# Side-chain replacements in a nanobody against a bacterial acetyltransferase

A tyrosine on one of the target's helices marked the site, meeting aromatic side chains from both the CDR2 and CDR3 loops of the starting nanobody. The target was a bacterial protein N-acetyltransferase of the RimJ/RimL family.

Target sequence: MFQLETPQLVLRELTEEDAPLMLAVLNDADFLRNVGDRGVRTVDDARRYIVDGPMAMYRQYGFGMYRVELKDGTAIGLCGLVKRDGLDDVDIGFAFLPDFRGQGYALEAAEAVMQYAREQVALKRVVAITLPDNTPSVRLLEKIGLQPEGRITLPNDDDELLLMGWSATPTKN

Starting nanobody: QLQLVESGGGLVQAGGSMRLSCAASRNIDNFYMGWHRQAPGKQRELVAKIYGESTDYADSVKGRFTISRDNTKNTVYLQMNSLKVEDTAVYYCAAWDFYSIGNYWGQGTQVTVSS

Predicted complex (target, then binder):
Amino acid sequence: MFQLETPQLVLRELTEEDAPLMLAVLNDADFLRNVGDRGVRTVDDARRYIVDGPMAMYRQYGFGMYRVELKDGTAIGLCGLVKRDGLDDVDIGFAFLPDFRGQGYALEAAEAVMQYAREQVALKRVVAITLPDNTPSVRLLEKIGLQPEGRITLPNDDDELLLMGWSATPTKN
Amino acid sequence: QLQLVESGGGLVQAGGSMRLSCAASRNIDNFYMGWHRQAPGKQRELVAKIYGESTDYADSVKGRFTISRDNTKNTVYLQMNSLKVEDTAVYYCAAWDFYSIGNYWGQGTQVTVSS
């Protein structure tokens, strides 16, 4: 099955057995503030969320959100690619458990995902959306090669989001 | 994409009951669904939501309001009992799934509770 290895990390596809990790991430205070409340409250909710989201996306697109773990198997967060309704391009996302922030893990995982996106999925462009004041995420996105491209506002929503993007160099003819 | 149409609003006396319906234009099995409300001069607030087995309610409506869904009819309901004048608002249906970057919203339905 799919797997990315880095010096400190393994990234792999989520399964229903990862529901405790998903539940913890989706109910983390920073996730709730910066991304939103998905309404996922129980392990059974989280299992359904994994089946309906990431697992469906692996089948449809060949990529998705991945479980990030240390070499010893300790789950530390999520990082991966998402194709969303309302965006033309694939986006990159990440969310890490509190104890594993500020140690370079998110950057290491996101760099591996960007390399996979460019080289294996062969994407010509990767984007991200985030709250403009989510400074840690903006800095990480800049470090992996995305640049601010403007603001977007969702229909019937007052929240202004920052769009960031990376695009491949045009190929020679 | 997904269209949501609310119905069932209107005028009701305090202490009364009312049921709101939200009809979706397609299958909603994998959507989180919710009801929000906006009273005059106030910000829109979440009232109730449902995903999988879980329901959640604002403290102000717990024990009085019940959210439910019928996926065979692509419809979500809000049963409102023991209504108070403070429940007067425009009520909006909302839906979200893993693939959406924002909520889908209905047009809203007015609920007016008179004393």
């Amino acid at each position: 099955m799919f797997q990315l290895e880095t010096p400190q990390l393994v990234l792999r596809e989520l399964t229903e057995e990862d529901a405790p990790l998903m539940l913890a991430v989706l109910n983390d205070a920073d996730f709730l503030r910066n991304v939103g409340d998905r309404g996922v409250r129980t392990v059974d909710d989280a299992r359904r969320y994994i089946v309906d989201g990431p697992m469906a996306m692996y089948r449809q697109y060949g990529f998705g959100m991945y479980r990030v773990e240390l070499k010893d198997g300790t789950a530390i967060g999520l990082c991966g690619l998402v194709k969303r309704d309302g965006l033309d391009d694939v986006d990159i996302g990440f969310a890490f458990l509190p104890d594993f922030r500020g140690q370079g893990y998110a950057l290491e995982a996101a760099e591996a995902v960007m390399q996979y996106a460019r080289e294996q999925v062969a994407l010509k462009r990767v984007v991200a959306i985030t709250l403009p004041d989510n400074t840690p995420s903006v800095r990480l996105l800049e470090k992996i090669g995305l640049q601010p491209e403007g603001r977007i506002t969702l229909p019937n929503d007052d929240d202004e989001l920052l769009l960031m993007g990376w695009s491949a160099t045009p190929t020679k003819n | 994409q997904l269209q949501l149409v609310e119905s069932g609003g209107g005028l009701v006396q305090a202490g009364g009951s009312m049921r709101l319906s939200c009809a979706a234009s397609r299958n909603i099995d994998n959507f989180y669904m919710g009801w929000h409300r906006q009273a005059p001069g106030k910000q829109r607030e979440l009232v109730a939501k449902i995903y999988g087995e879980s329901t959640d309610y604002a403290d102000s409506v717990k024990g009085r309001f019940t959210i439910s869904r019928d996926n065979t009819k692509n419809t979500v309901y809000l049963q409102m009992n023991s209504l108070k004048v403070e429940d007067t608002a425009v009520y909006y249906c909302a839906a979200w799934d893993f693939y959406s970057i924002g909520n889908y919203w209905g047009q809203g339905t007015q609920v007016t509770v008179s004393s």

All structures and binding effects here came from computation, not experiment. Each step compared one replacement with the parent, the best design up to that point. Numbering runs sequentially along each chain and follows no antibody scheme.

## Step 1: Y32L

Replacing the nanobody's CDR1 residue Tyr32 with leucine greatly reduced predicted binding, so the starting design remained the parent. The tyrosine had only grazed the target's Asp37 and Arg38, yet the variant could not be placed reliably. Such light contact did not explain the loss.

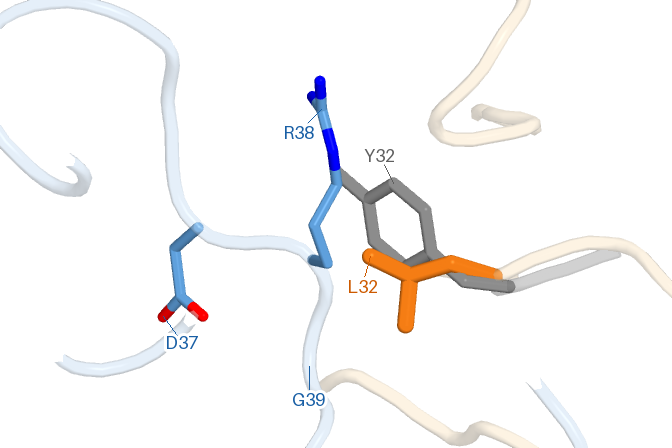
Y32L overlaid on the parent's pose, with the old side chain gray, the new one orange, and target residues Asp37, Arg38 and Gly39 blue. These views use one predicted model apiece and draw its polar contacts as dashes; some don't hold up in repeat predictions, and the text doesn't count them.

## Step 2: F98V

Valine in place of Phe98 in CDR3 sharply reduced predicted binding and was dropped. The ring had rested against the target's Tyr49, Gly53, Pro54, Met57 and Val82, and no dependable binding mode emerged without it. Valine was probably too short to cover this largely nonpolar patch.

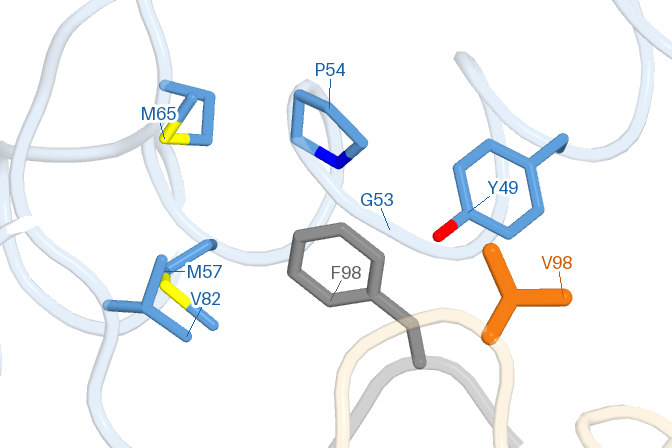
F98V overlaid on the parent's pose, near target residues Tyr49, Pro54, Met57 and Val82.

## Step 3: W96K

Exchanging Trp96 in CDR3 for lysine improved predicted binding, and the variant became the parent. Tryptophan had lain against the target's Arg38 and Tyr49, whereas lysine sat near the positive Arg38, normally an unfavorable pairing. Elsewhere, the nanobody's Arg44 and Tyr51 gained contact with the target's Asn156 and Gly39, respectively. The interface may have settled differently, but lysine's own contacts did not account for the gain.

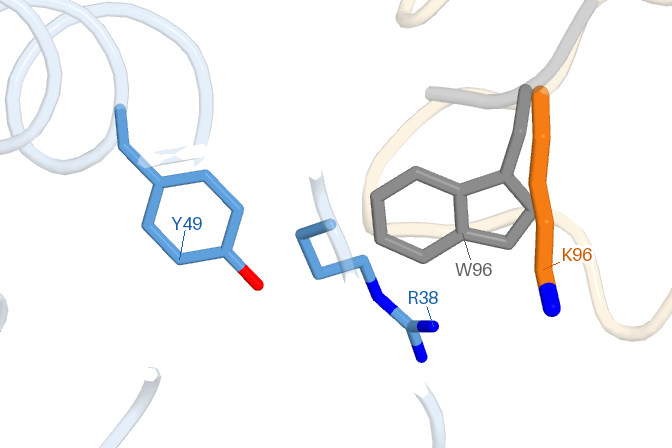
W96K beside target residues Arg38 and Tyr49.

## Step 4: Y32W

With tryptophan replacing the nanobody's Tyr32, predicted binding was greatly reduced, and the parent was kept. In this parent, the tyrosine leaned on the target's Arg38 and Gly39. A larger ring may have crowded that loop, although the variant's placement was too uncertain to tell.

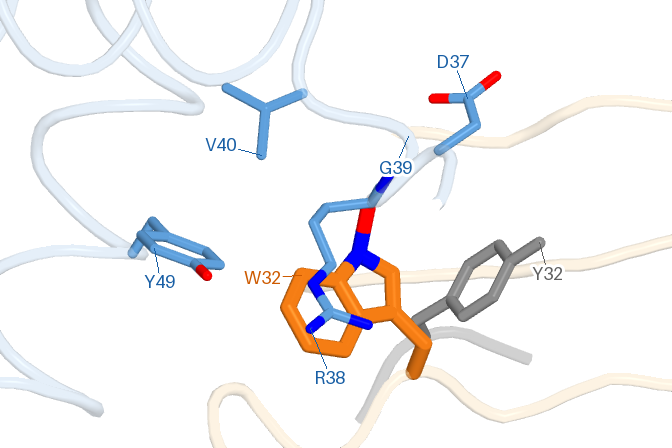
Y32W beside target residues Asp37, Arg38, Gly39 and Val40.

## Step 5: I101L

Changing Ile101 in CDR3 to leucine strongly reduced predicted binding, so isoleucine stayed. It had nestled against the target's Arg84, Leu87 and Leu154, while the variant found no convincing fit. These side chains share size and hydrophobicity, which suggested that the position of the branch mattered.

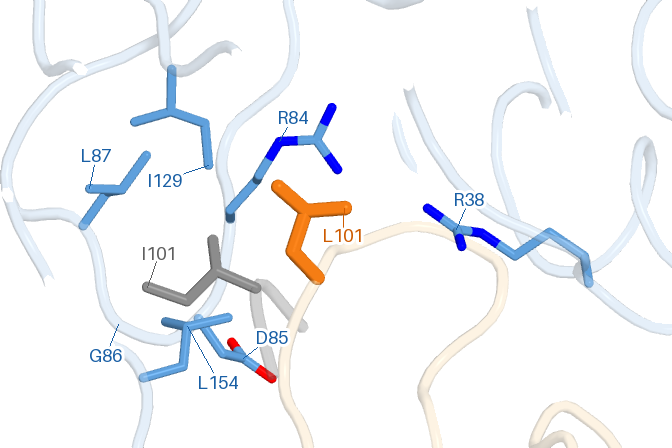
I101L overlaid on the parent's pose, near target residues Arg84, Leu87, Ile129 and Leu154.

## Step 6: G102I

Isoleucine in place of Gly102 in CDR3 greatly reduced predicted binding and was discarded. Glycine had just brushed the target's Leu154, and the variant's orientation was unresolved. There may have been no room for a bulky side chain, or the loop may have needed glycine's backbone freedom.

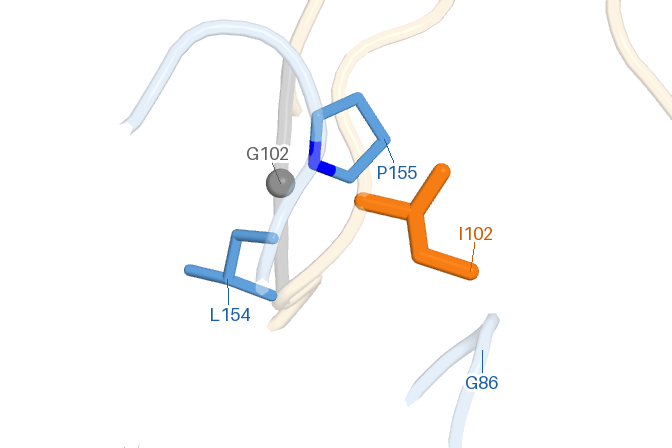
G102I beside target residues Gly86, Leu154 and Pro155.

## Step 7: Y51D

When Tyr51 in CDR2 became aspartate, predicted binding was severely reduced, and the parent stood. The tyrosine had touched the target's Gly39, Val40, Asp45, Arg48 and Tyr49 and hydrogen-bonded to the Tyr49 backbone. The variant gave no trustworthy complex. Aspartate probably sacrificed that broad packing while bringing negative charge toward Asp45.

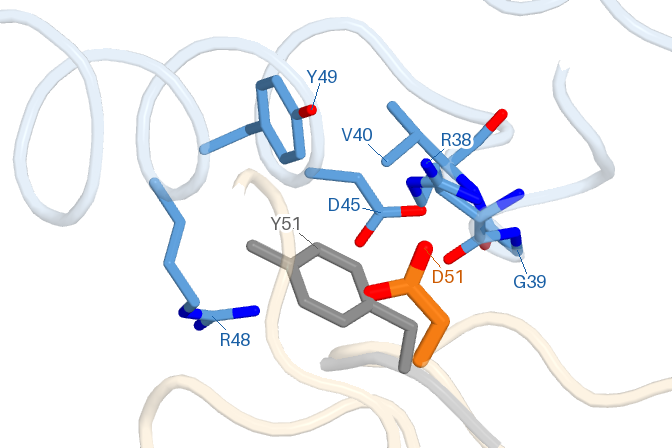
Y51D overlaid on the parent's pose, near target residues Val40, Asp45, Arg48 and Tyr49.

## Step 8: F98Y

Converting the nanobody's Phe98 to tyrosine improved predicted binding, and the replacement was carried forward with W96K. Tyrosine kept the parent's contacts with the target's Tyr49 and Gly53 and the backbone hydrogen bond to Arg84. It also reached Pro54 and Met57, as phenylalanine had in the starting design, and this fuller coverage plausibly helped. Meanwhile, the nanobody's Tyr32 lost contact with the target's Gly39 and gained a hydrogen bond to Arg38.

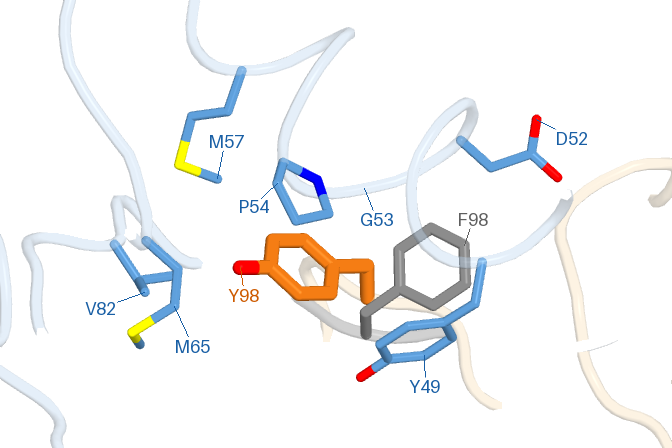
F98Y beside target residues Tyr49, Gly53, Pro54 and Met57.

## Step 9: Y32L

Leucine in place of the nanobody's Tyr32 improved predicted binding this time and joined the parent. It still lay against the target's Arg38 but gave up the hydrogen bond, so the contacts offered no clear reason. The same replacement had fared very poorly before W96K and F98Y. Either or both could have changed its effect, a reminder that an outcome belongs to the background in which it was tested.

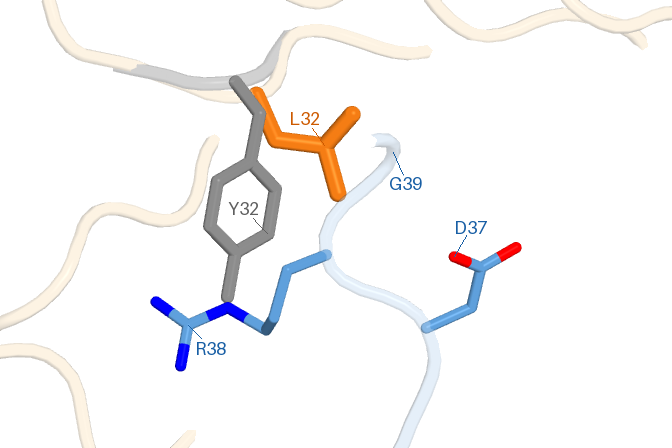
Y32L beside target residues Asp37, Arg38 and Gly39.

## Step 10: D97Y

Replacing Asp97 in CDR3 with tyrosine reduced predicted binding, so aspartate was retained. It had sat near the target's similarly charged Asp85. Tyrosine touched and hydrogen-bonded to that residue, and the nanobody's Trp105 gained a hydrogen bond to the backbone of the target's Asn156. These seemingly favorable changes left the loss unexplained.

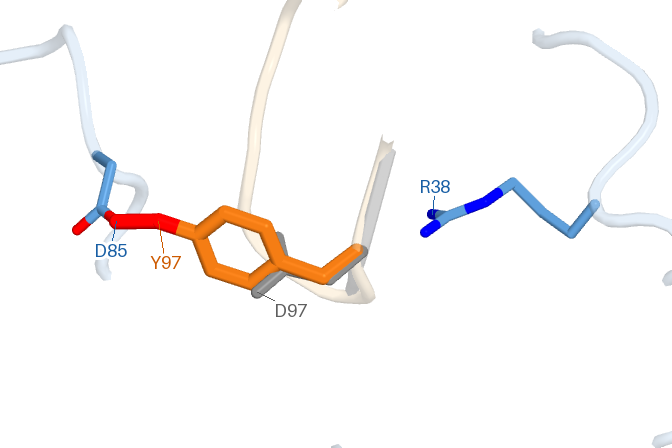
D97Y beside target residues Arg38 and Asp85.

## Step 11: Y99R

Arginine in place of Tyr99 in CDR3 left predicted binding essentially unchanged and was not adopted. Both residues touched the target's Met57 and made a backbone-to-backbone hydrogen bond with Asp85. Arginine added packing against Asp85 and a hydrogen bond to the target's Gln60, while the nanobody's Tyr98 reached the target's Val82. The shared contacts may have mattered more than the additions.

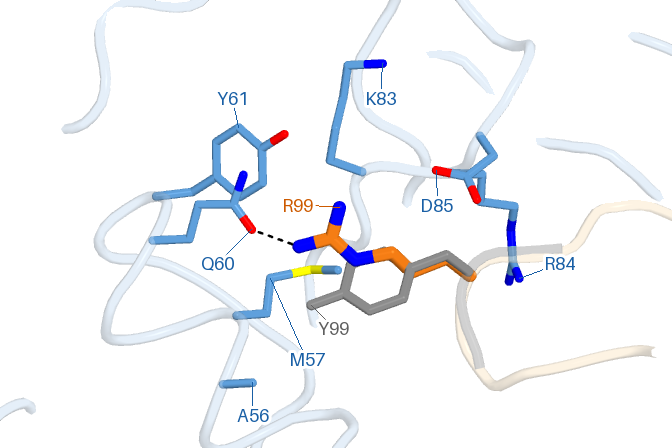
Y99R beside target residues Met57, Gln60 and Asp85.

## Step 12: G52D

Changing Gly52 in CDR2 to aspartate reduced predicted binding, and glycine stayed. Where glycine had scarcely reached the target's Arg48, aspartate pressed against it and formed a salt bridge, but also approached the target's Asp45. Repulsion there, or lost backbone flexibility, may have outweighed the new ion pair.

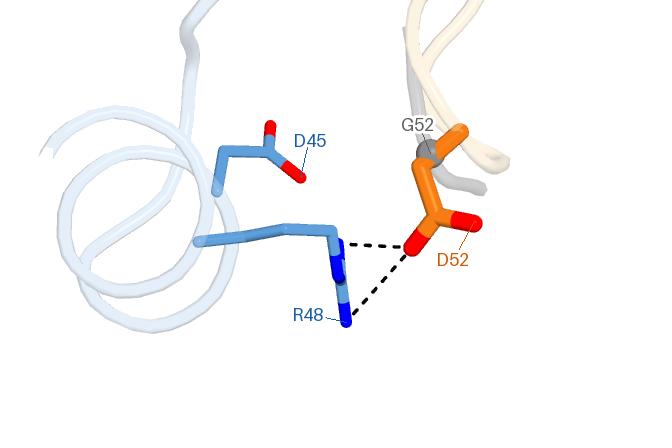
G52D beside target residues Asp45 and Arg48.

## Step 13: Y98V

With valine replacing the nanobody's Tyr98, predicted binding was reduced, and the parent was kept. Valine still touched the target's Tyr49 and Gly53 but lost Pro54, Met57 and the backbone hydrogen bond to Arg84. The nanobody's Tyr99 gained contacts with Gly53 without making up the difference. As in step 2, this patch appeared to favor a ring.

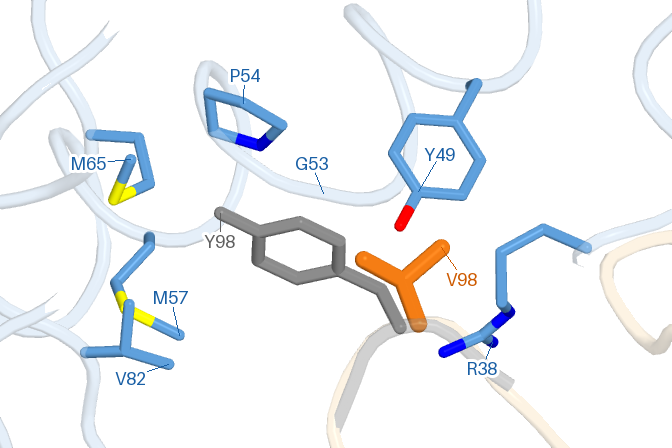
Y98V beside target residues Tyr49, Gly53, Pro54 and Met57.

## Step 14: K96Q

Glutamine in place of the nanobody's Lys96 greatly reduced predicted binding and was set aside. It removed a positive charge near the target's Arg38, yet no reliable complex resulted. Simply shedding tryptophan's bulk was therefore unlikely to explain step 3. Lysine's charge or length may have contributed in a way the contacts did not reveal.

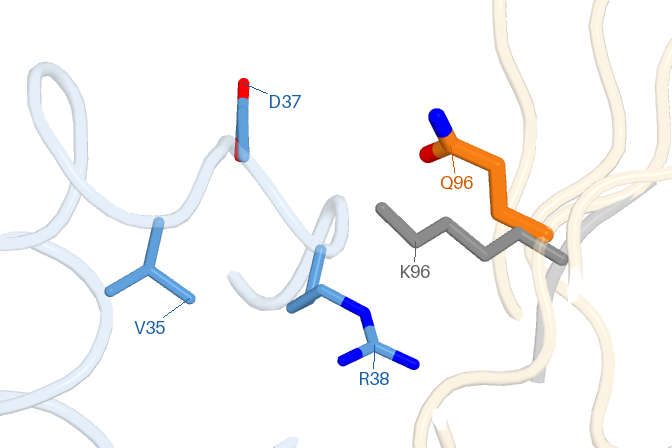
K96Q overlaid on the parent's pose, near target residues Val35, Asp37 and Arg38.

## Step 15: D29Q

After Asp29 in CDR1 became glutamine, predicted binding was about the same, and the parent remained. A backbone hydrogen bond to the target's Arg48 gave way to a glancing contact, suggesting that this bond contributed little.

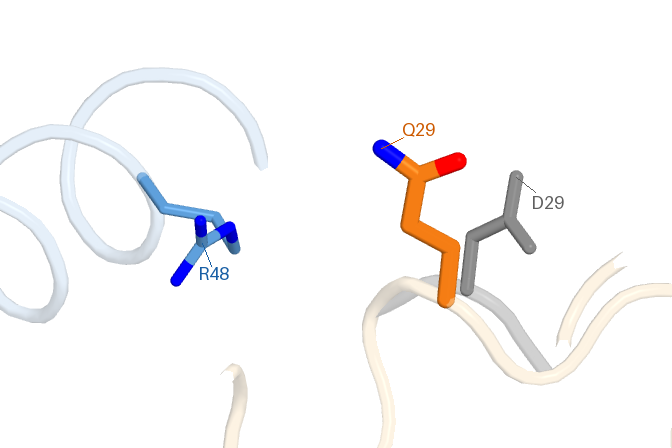
D29Q beside target residue Arg48.

## Step 16: D97Q

Exchanging the nanobody's Asp97 for glutamine reduced predicted binding, so the replacement was dropped. Glutamine removed the negative charge near the target's Asp85 but made no lasting contact of its own. Since both neutral replacements fared worse, aspartate may have helped to shape CDR3, though the target contacts could not show this.

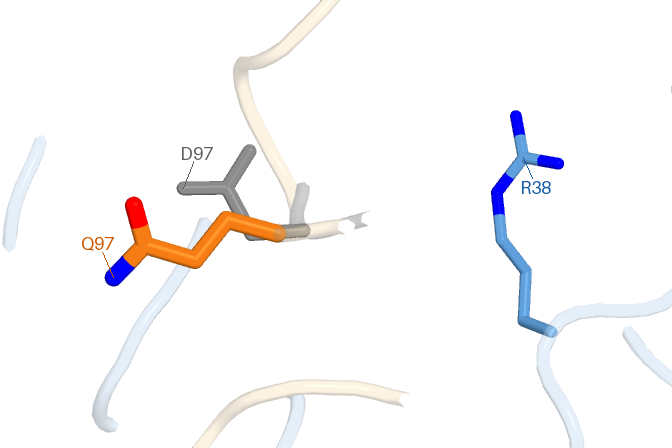
D97Q beside target residue Arg38.

## The resulting design

The best design combined Y32L, W96K and F98Y. Its predicted binding was greatly improved over the start, and its interface was modelled with confidence.

Final nanobody: QLQLVESGGGLVQAGGSMRLSCAASRNIDNFLMGWHRQAPGKQRELVAKIYGESTDYADSVKGRFTISRDNTKNTVYLQMNSLKVEDTAVYYCAAKDYYSIGNYWGQGTQVTVSS

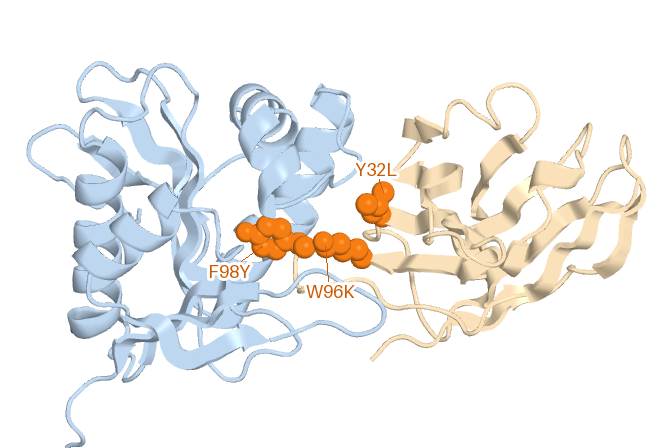
The final complex, with the target pale blue, the nanobody pale orange, and the side chains changed by Y32L, W96K and F98Y as orange spheres.

## What this target wants from a binder

The predictions favored an interface carried by the nanobody's Tyr51, Tyr98 and Ile101. That meant a broad ring at 51 beside the target's Tyr49, another at 98 reaching the target's Pro54 and Met57, and isoleucine's particular shape at 101 against the target's Leu87 and Leu154. In the nanobody they also favored lysine at 96, aspartate at 97, glycine at 52 and 102, and leucine at 32 once Lys96 and Tyr98 were present. Position 29 tolerated glutamine, and 99 tolerated arginine. Salt bridges from the nanobody's Lys49 and Asp56 to the target's Asp37 and Arg41, respectively, appeared in both the starting and final designs but were never probed.

The predictions disfavored valine at 98, leucine at 101, tryptophan at 32, isoleucine at 102, and aspartate at 51 or 52 near the target's Asp45. They also went against the neutral replacements tried for Lys96 and Asp97, even though each of those nanobody residues sat near a like charge on the target.